# Mutations in a nanobody against a Moraxella caprae phage integrase domain protein

The target is a phage integrase central domain-containing protein from Moraxella caprae.

Target sequence: MDPLENRDAQKQNELIKRANTLNHFIDEWQTIQHAKNLAPDTYRKQNDNTARIRKSLGHLQITDISPATIIEFVNDIQKTRIYKGIEVKGVLKSILQIAVSRRIINHNPASDLTGTYT

Starting nanobody, numbered sequentially rather than by an antibody scheme: QVQLQESGGGLVQPGGSLRLSCAASGSISGRSAQGWYRQTPGNQRELVATIFRYGYPLYADSLKGRFTISRENAENTVYLQMNSLKPEDTAIYYCKYFRLDESYELIPYWGQGTQVTVSS

Backbone model:
């Protein structure tokens, strides 16, 4: 690869990386939820759940999110709030399903988790 | 404040085509999505298509393959190309713009709407 082609490939890869952070899939998921005309309390609850996900995992590449990553994140929440952890895990699974549907990842890493409360 | 200007609606025969445009102006930072919803009398506004910040499109399943959403990157203008139009596509089409604020809340903005009528 010549130097100019390598530079263009690196620039393209950086753009793809920015587009494929978990934060950007959370943004898309929120827009999709808004289209469902849900009750206001449901939106508030979803925003609390996504805020927790963004704070801990939002900067990660979607392809770097493993089952172990999710278990660690959910277990941290469940140290004090078991039902909140269940709720946040469900939202995270739904967000990751967008990436599965677009074939960015082949399998939802939130599926079939062990080591978290259910 | 975001202001939206729709254009391109009108009367068309079944099987025909229309192209809607939606130009956004004002406070343009923070756009997470911009797209189109439609409404028939007595019903809620429903999604037609949206384009996300990095260019990913989302379409309502019933419209797959007939409508195409696109964006003019330099101008904050989004287009909806509507092909193979059917009488059931008759509706007011609204541009919708989503801004994601610093607290990650979606702030929706609506256009005034443009009428699309598909009739022989």

Every structure and binding outcome described here is computed rather than measured.

## Step 1: p.Phe98Leu and p.Leu106Val

In the binder's CDR3, Phe98 rests against target Thr31 and His34, and Leu106 against Gln30. With p.Phe98Leu and p.Leu106Val, the binder is expected to bind less tightly, so the starting design remains the incumbent.

Val106 keeps Gln30 and reaches His34, but Leu98 retains only Thr31, and binder Gln44 loses its hydrogen bond to target Asn37. An aromatic ring at 98 may cover the histidine better than leucine can.

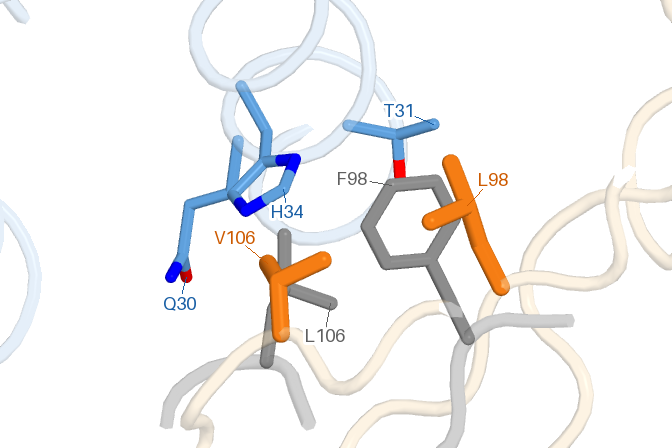
p.Phe98Leu and p.Leu106Val beside Gln30, Thr31 and His34, with old side chains gray, new ones orange and target residues blue. The close-ups each come from a single predicted structure, whose polar contacts are dashed; the description keeps to bonds found in a majority of the models.

## Step 2: p.Phe98Ala and p.Tyr104Leu

Binder Phe98 covers target Thr31 and His34, while Tyr104, also in CDR3, lies against Arg54 and makes a backbone hydrogen bond to Gln30. In the p.Phe98Ala, p.Tyr104Leu variant, the predicted interaction is greatly weakened, and the pair is discarded.

No reliable binding arrangement emerges. Alanine could leave a gap where the ring at 98 sat, although the mutations cannot be judged separately.

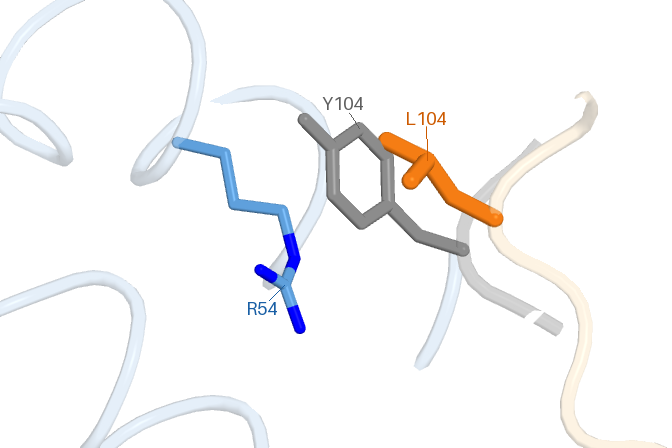
p.Tyr104Leu near target Arg54, with the variant overlaid on the earlier pose.

## Step 3: p.Ala33Leu and p.Phe98Trp

Binder Ala33, in CDR1, only grazes target Thr31, which Phe98 contacts along with His34. Next to the incumbent, the p.Ala33Leu, p.Phe98Trp variant is predicted to bind far worse and is rejected.

Its placement on the target is uncertain. Enlarging both side chains may crowd the space around Thr31.

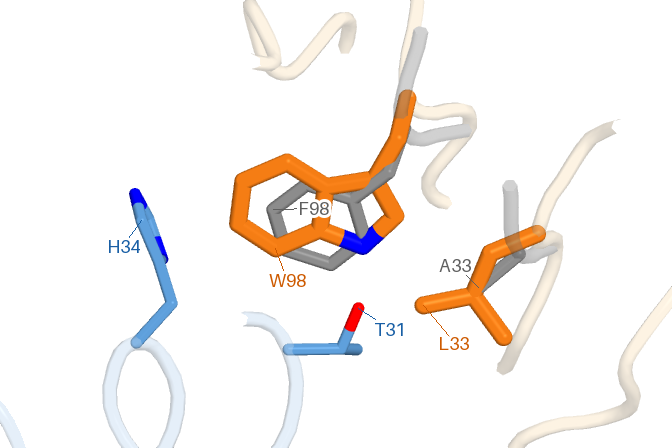
p.Ala33Leu and p.Phe98Trp near target Thr31 and His34, overlaid on the earlier pose.

## Step 4: p.Ser32Arg and p.Tyr104Phe

Binder Ser32, in CDR1, scarcely meets target Thr31, and Tyr104 engages Gln30 and Arg54. Against the target, p.Ser32Arg with p.Tyr104Phe gives a predicted gain in affinity and becomes the incumbent.

The pose shifts. Arg32 forms a salt bridge with target Asp27, despite nearing the like-charged Arg54, and Phe104 lies across Ala51, Arg54 and Lys55. Binder Tyr37 and Thr50 gain contact with target Thr31. The charge pairing and the new seating plausibly help, but neither mutation is isolated.

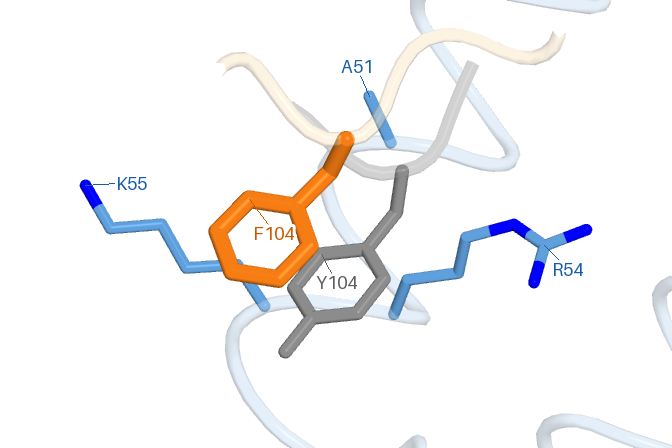
p.Tyr104Phe beside target Ala51, Arg54 and Lys55, with the old binder overlaid on the new pose.

## Step 5: p.Phe52Asn and p.Pro108Ser

Binder Phe52, in CDR2, spans target His24, Asp27 and Glu28, and Pro108, in CDR3, touches His34. With p.Phe52Asn and p.Pro108Ser, the prediction is plain: much poorer binding. Neither is kept.

The complex cannot be modelled with confidence. Small, polar asparagine probably covers less surface than phenylalanine, and removing proline may loosen CDR3.

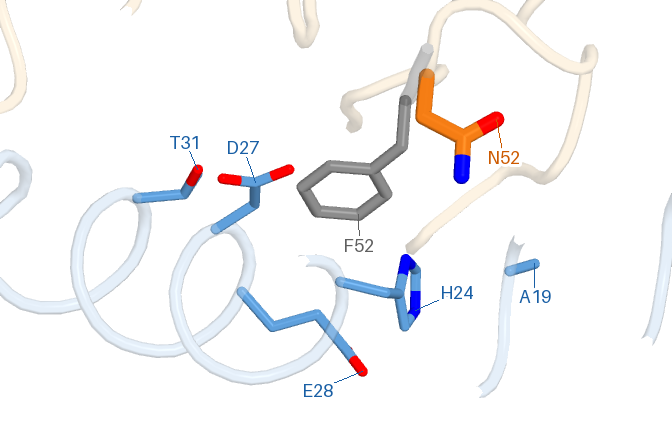
p.Phe52Asn near target His24, Asp27 and Glu28, overlaid on the earlier pose.

## Step 6: p.Phe52Met and p.Leu106Ile

Binder Phe52 lies on target His24, Asp27 and Glu28, while Leu106 touches Gln30 and bonds through its backbone to Asn47. Under p.Phe52Met and p.Leu106Ile, the modelled interaction is disfavoured, and the incumbent stands.

Met52 trades His24 for Thr31. Ile106 reaches His34 but lacks the Asn47 bond, and binder Phe98 loses His34. These losses may outweigh the new contacts.

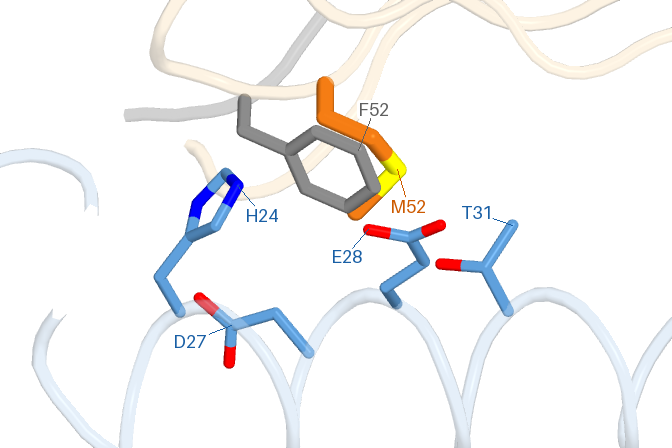
p.Phe52Met among target His24, Asp27, Glu28 and Thr31.

## Step 7: p.Phe98Trp and p.Phe104Leu

Binder Phe98 meets target Thr31 and His34, and Phe104 meets Ala51, Arg54 and Lys55. With p.Phe98Trp and p.Phe104Leu, the binder is expected to bind about as tightly, leaving the incumbent in place.

Both replacements keep those partners, although binder Tyr37 and Thr50 lose target Thr31. Since tryptophan and leucine fit here, suspicion for steps 2 and 3 moves toward Ala98 and Leu33, with the caveat that the background has changed.

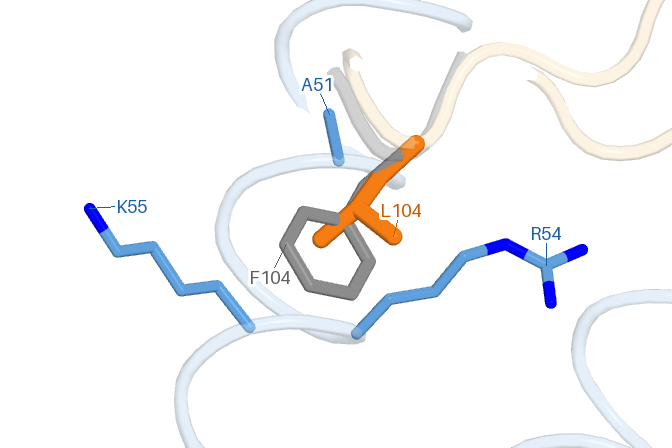
p.Phe104Leu against target Ala51, Arg54 and Lys55.

## Step 8: p.Arg32Val and p.Phe52Leu

Binder Arg32 pairs with target Asp27, which Phe52 touches along with His24 and Glu28. In the p.Arg32Val, p.Phe52Leu variant, the predicted interaction is preserved, and the incumbent is retained.

Val32 still touches Asp27, and binder Arg53 takes over the salt bridge, which may compensate. Leu52 contacts His24, Glu28 and Thr31, suggesting that a bulky aliphatic group can serve here.

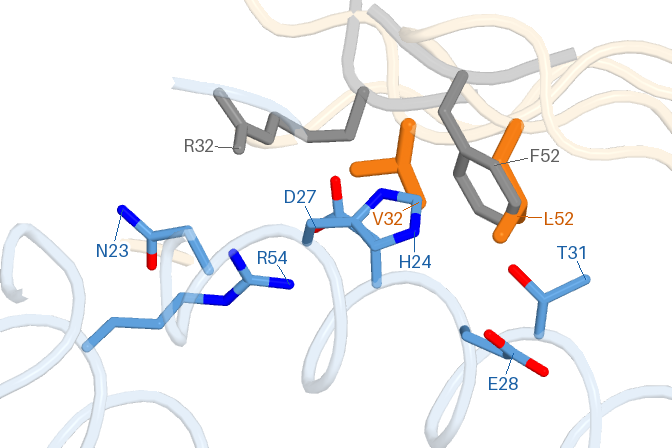
p.Arg32Val and p.Phe52Leu near target His24, Asp27, Glu28 and Thr31.

## Step 9: p.Glu105Tyr and p.Leu106Val

In CDR3, binder Glu105 touches target Asn47, and Leu106 engages Gln30 and Asn47. Next to the incumbent, the p.Glu105Tyr, p.Leu106Val variant is predicted to bind better, and both mutations are carried forward.

Tyr105 spreads over Asn47, Asp48 and Ala51 and hydrogen-bonds to Asp48, while Val106 keeps leucine's contacts. Position 105 is therefore the likelier contributor, since it gains packing surface and sheds a negative charge near an aspartate.

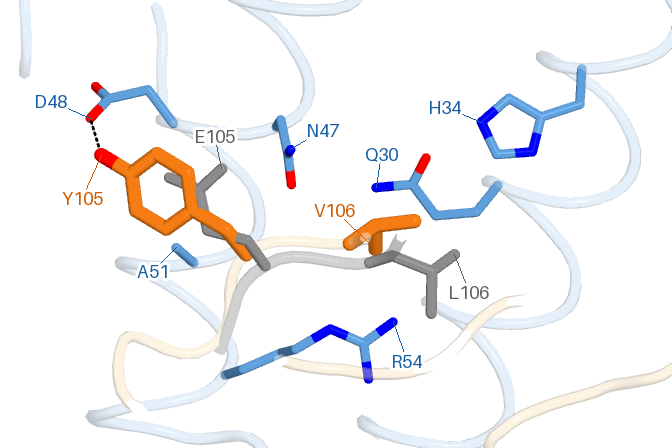
p.Glu105Tyr and p.Leu106Val beside target Gln30, Asn47, Asp48 and Ala51.

## Step 10: p.Thr50Asp and p.Tyr105Phe

Binder Thr50, in CDR2, sits against target Thr31, and Tyr105 covers Asn47, Asp48 and Ala51. Combining p.Thr50Asp with p.Tyr105Phe brings a large computed loss in affinity, so neither is adopted.

The pose moves. Asp50 still meets Thr31, but Phe105 loses Ala51 and the bond to Asp48, and binder Tyr37 and Lys96 lose target His34. Placing a carboxylate in the packed interface may be costly, though the missing hydroxyl could also contribute.

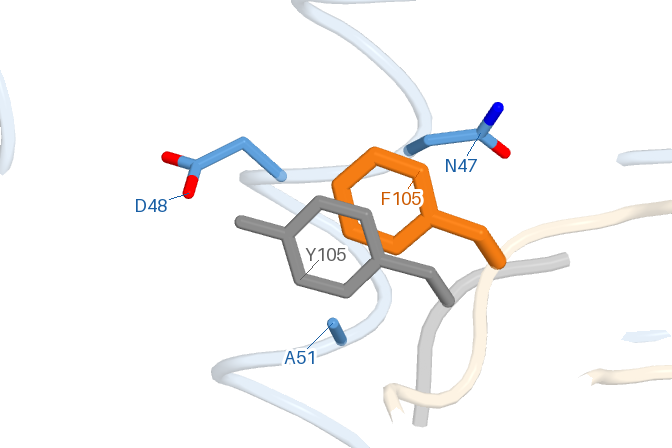
p.Tyr105Phe beside target Asn47, Asp48 and Ala51.

## Step 11: p.Arg32Lys and p.Tyr56Leu

Binder Arg32 bridges to target Asp27, and Tyr56, in CDR2, rests on Ala19 and His24. For p.Arg32Lys with p.Tyr56Leu, the verdict is that predicted binding stays about the same. The incumbent is unchanged.

Lys32 maintains the salt bridge, and Leu56 keeps tyrosine's partners while adding Leu15. Binder Tyr105 loses its hydrogen bond to target Asp48, which suggests that this bond is dispensable.

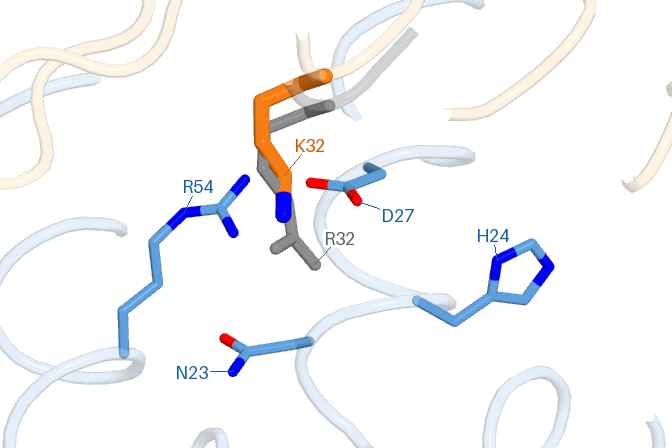
p.Arg32Lys near target Asp27 and Arg54.

## Step 12: p.Phe52Asn and p.Pro108Leu

Binder Phe52 covers target His24, Asp27 and Glu28, whereas Pro108 now only brushes His34. Under p.Phe52Asn and p.Pro108Leu, the predicted interaction is strongly disfavoured, and both are dropped.

Leu108 settles against His34, but Asn52 retains only His24. The echo of step 5 points to a need for nonpolar bulk at 52, although both variants also remove Pro108.

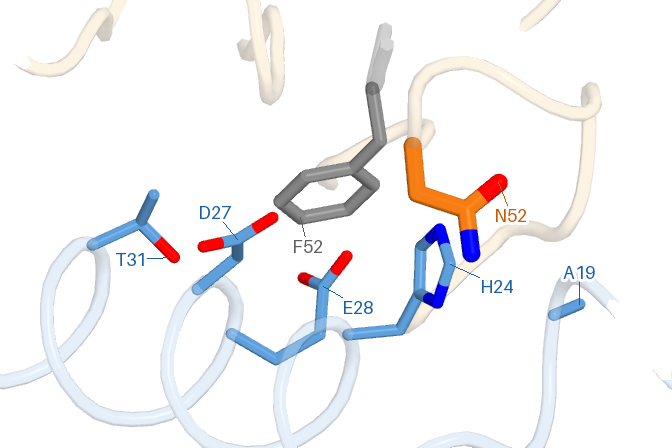
p.Phe52Asn beside target His24, Asp27 and Glu28.

## Step 13: p.Tyr56Leu and p.Phe104Ser

Binder Tyr56 contacts target Ala19 and His24, and Phe104 contacts Ala51, Arg54 and Lys55. With p.Tyr56Leu and p.Phe104Ser, the binder is expected to bind roughly as tightly, and the incumbent stays.

Leu56 barely reaches its partners, while Ser104 keeps those of phenylalanine. Neither position appears to need a ring.

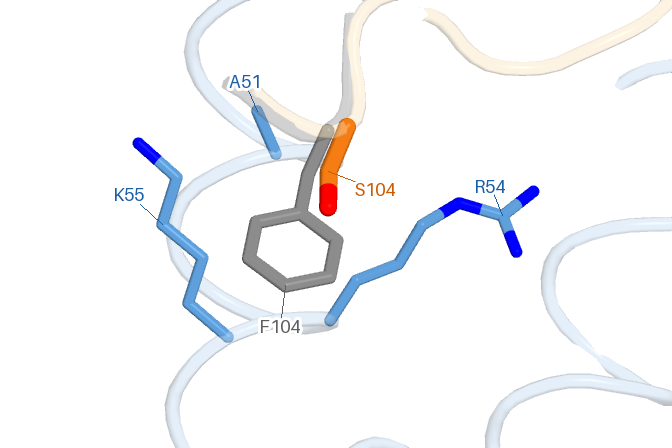
p.Phe104Ser against target Ala51, Arg54 and Lys55.

## Step 14: p.Ser103Tyr and p.Phe104Tyr

Binder Ser103, in CDR3, skims target Ala51 and Lys55, while Phe104 lies on both and on Arg54. In the p.Ser103Tyr, p.Phe104Tyr variant, the modelled interaction is preserved, so the incumbent holds.

Tyr103 only grazes Ala51, and Tyr104 reproduces phenylalanine's contacts. That tyrosine can return at 104 hints that the gain in step 4 owes more to Arg32.

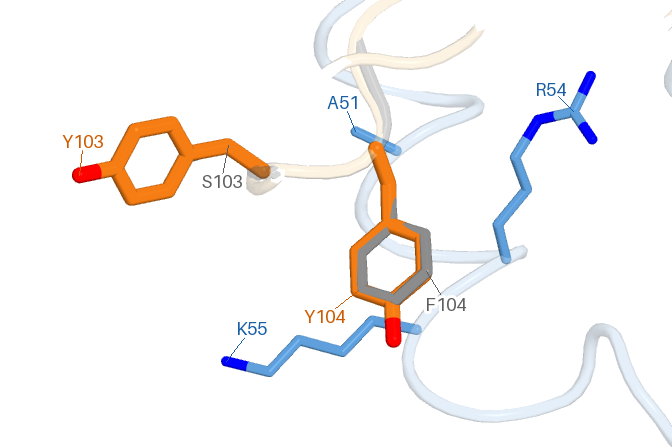
p.Ser103Tyr and p.Phe104Tyr near target Ala51, Arg54 and Lys55.

## Step 15: p.Tyr105Leu and p.Val106Ser

Binder Tyr105 engages target Asn47, Asp48 and Ala51, and Val106 engages Gln30 and Asn47. Next to the incumbent, the p.Tyr105Leu, p.Val106Ser variant is predicted to bind far worse and is set aside.

No dependable pose is found. Losing a broad ring and its nonpolar neighbour together may undermine this part of CDR3.

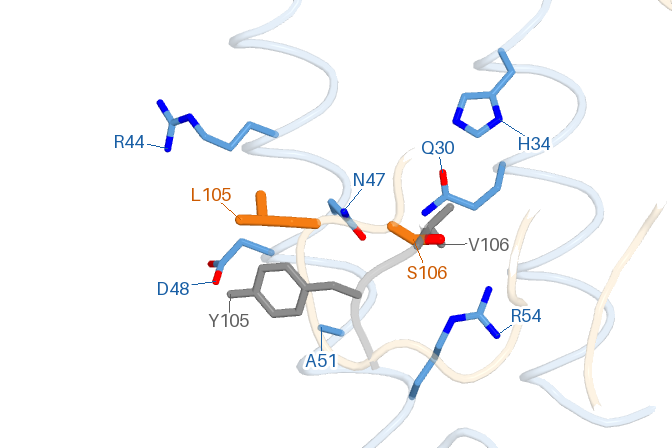
p.Tyr105Leu and p.Val106Ser near target Gln30, Asn47, Asp48 and Ala51, overlaid on the earlier pose.

## Step 16: p.Gln34Met and p.Tyr56Thr

Binder Gln34, in CDR1, has no stable contact with the target, and Tyr56 touches target Ala19 and His24. Together, p.Gln34Met and p.Tyr56Thr give a predicted gain in affinity, and both are kept.

Met34 likewise has no lasting partner, and Thr56 keeps only His24. Binder Gln44 gains a hydrogen bond to target Asn37 and Phe52 gains Thr31, while binder Tyr37 loses Thr31 and His34. The mutated residues' own contacts do not explain the improvement, which may reflect a subtle reseating.

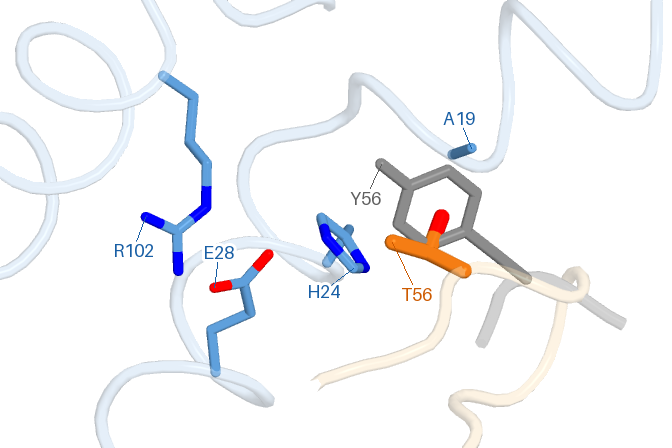
p.Tyr56Thr near target Ala19 and His24.

## The resulting design

The best design carries p.Ser32Arg, p.Gln34Met, p.Tyr56Thr, p.Tyr104Phe, p.Glu105Tyr and p.Leu106Val. Its interface is modelled with confidence, and it is predicted to bind far better than the starting nanobody.

Final sequence: QVQLQESGGGLVQPGGSLRLSCAASGSISGRRAMGWYRQTPGNQRELVATIFRYGTPLYADSLKGRFTISRENAENTVYLQMNSLKPEDTAIYYCKYFRLDESFYVIPYWGQGTQVTVSS

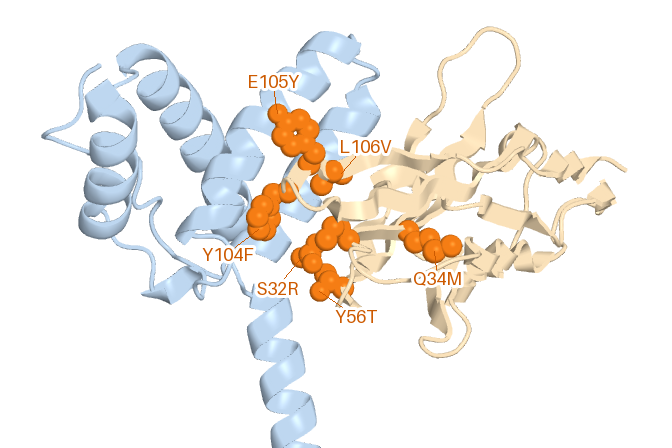
The whole final complex, with the target pale blue, the binder pale orange and side chains that differ from the start as orange spheres.

## What the target wants from a binder

The predictions favour broad packing against the target's helices, although paired mutations make each assignment an inference. Binder position 52 suits phenylalanine or leucine over target His24, Glu28 and Thr31, and position 98 suits an aromatic ring against His34. Position 105 favours tyrosine across target Asn47, Asp48 and Ala51, with valine or leucine at 106 beside Gln30. A positive side chain near target Asp27 recurs, supplied by Arg32, Lys32 or Arg53, and the binder's framework residues 44 and 45 hydrogen-bond to target Asn37.

Binder positions 56, 103 and 104 appear permissive, with Thr56 and Met34 favoured as a pair. The predictions argue against asparagine at 52 together with loss of Pro108, aspartate at 50 together with phenylalanine at 105, and shrinking 105 and 106 at once. Small side chains at 98 and added bulk at 33 are also best avoided.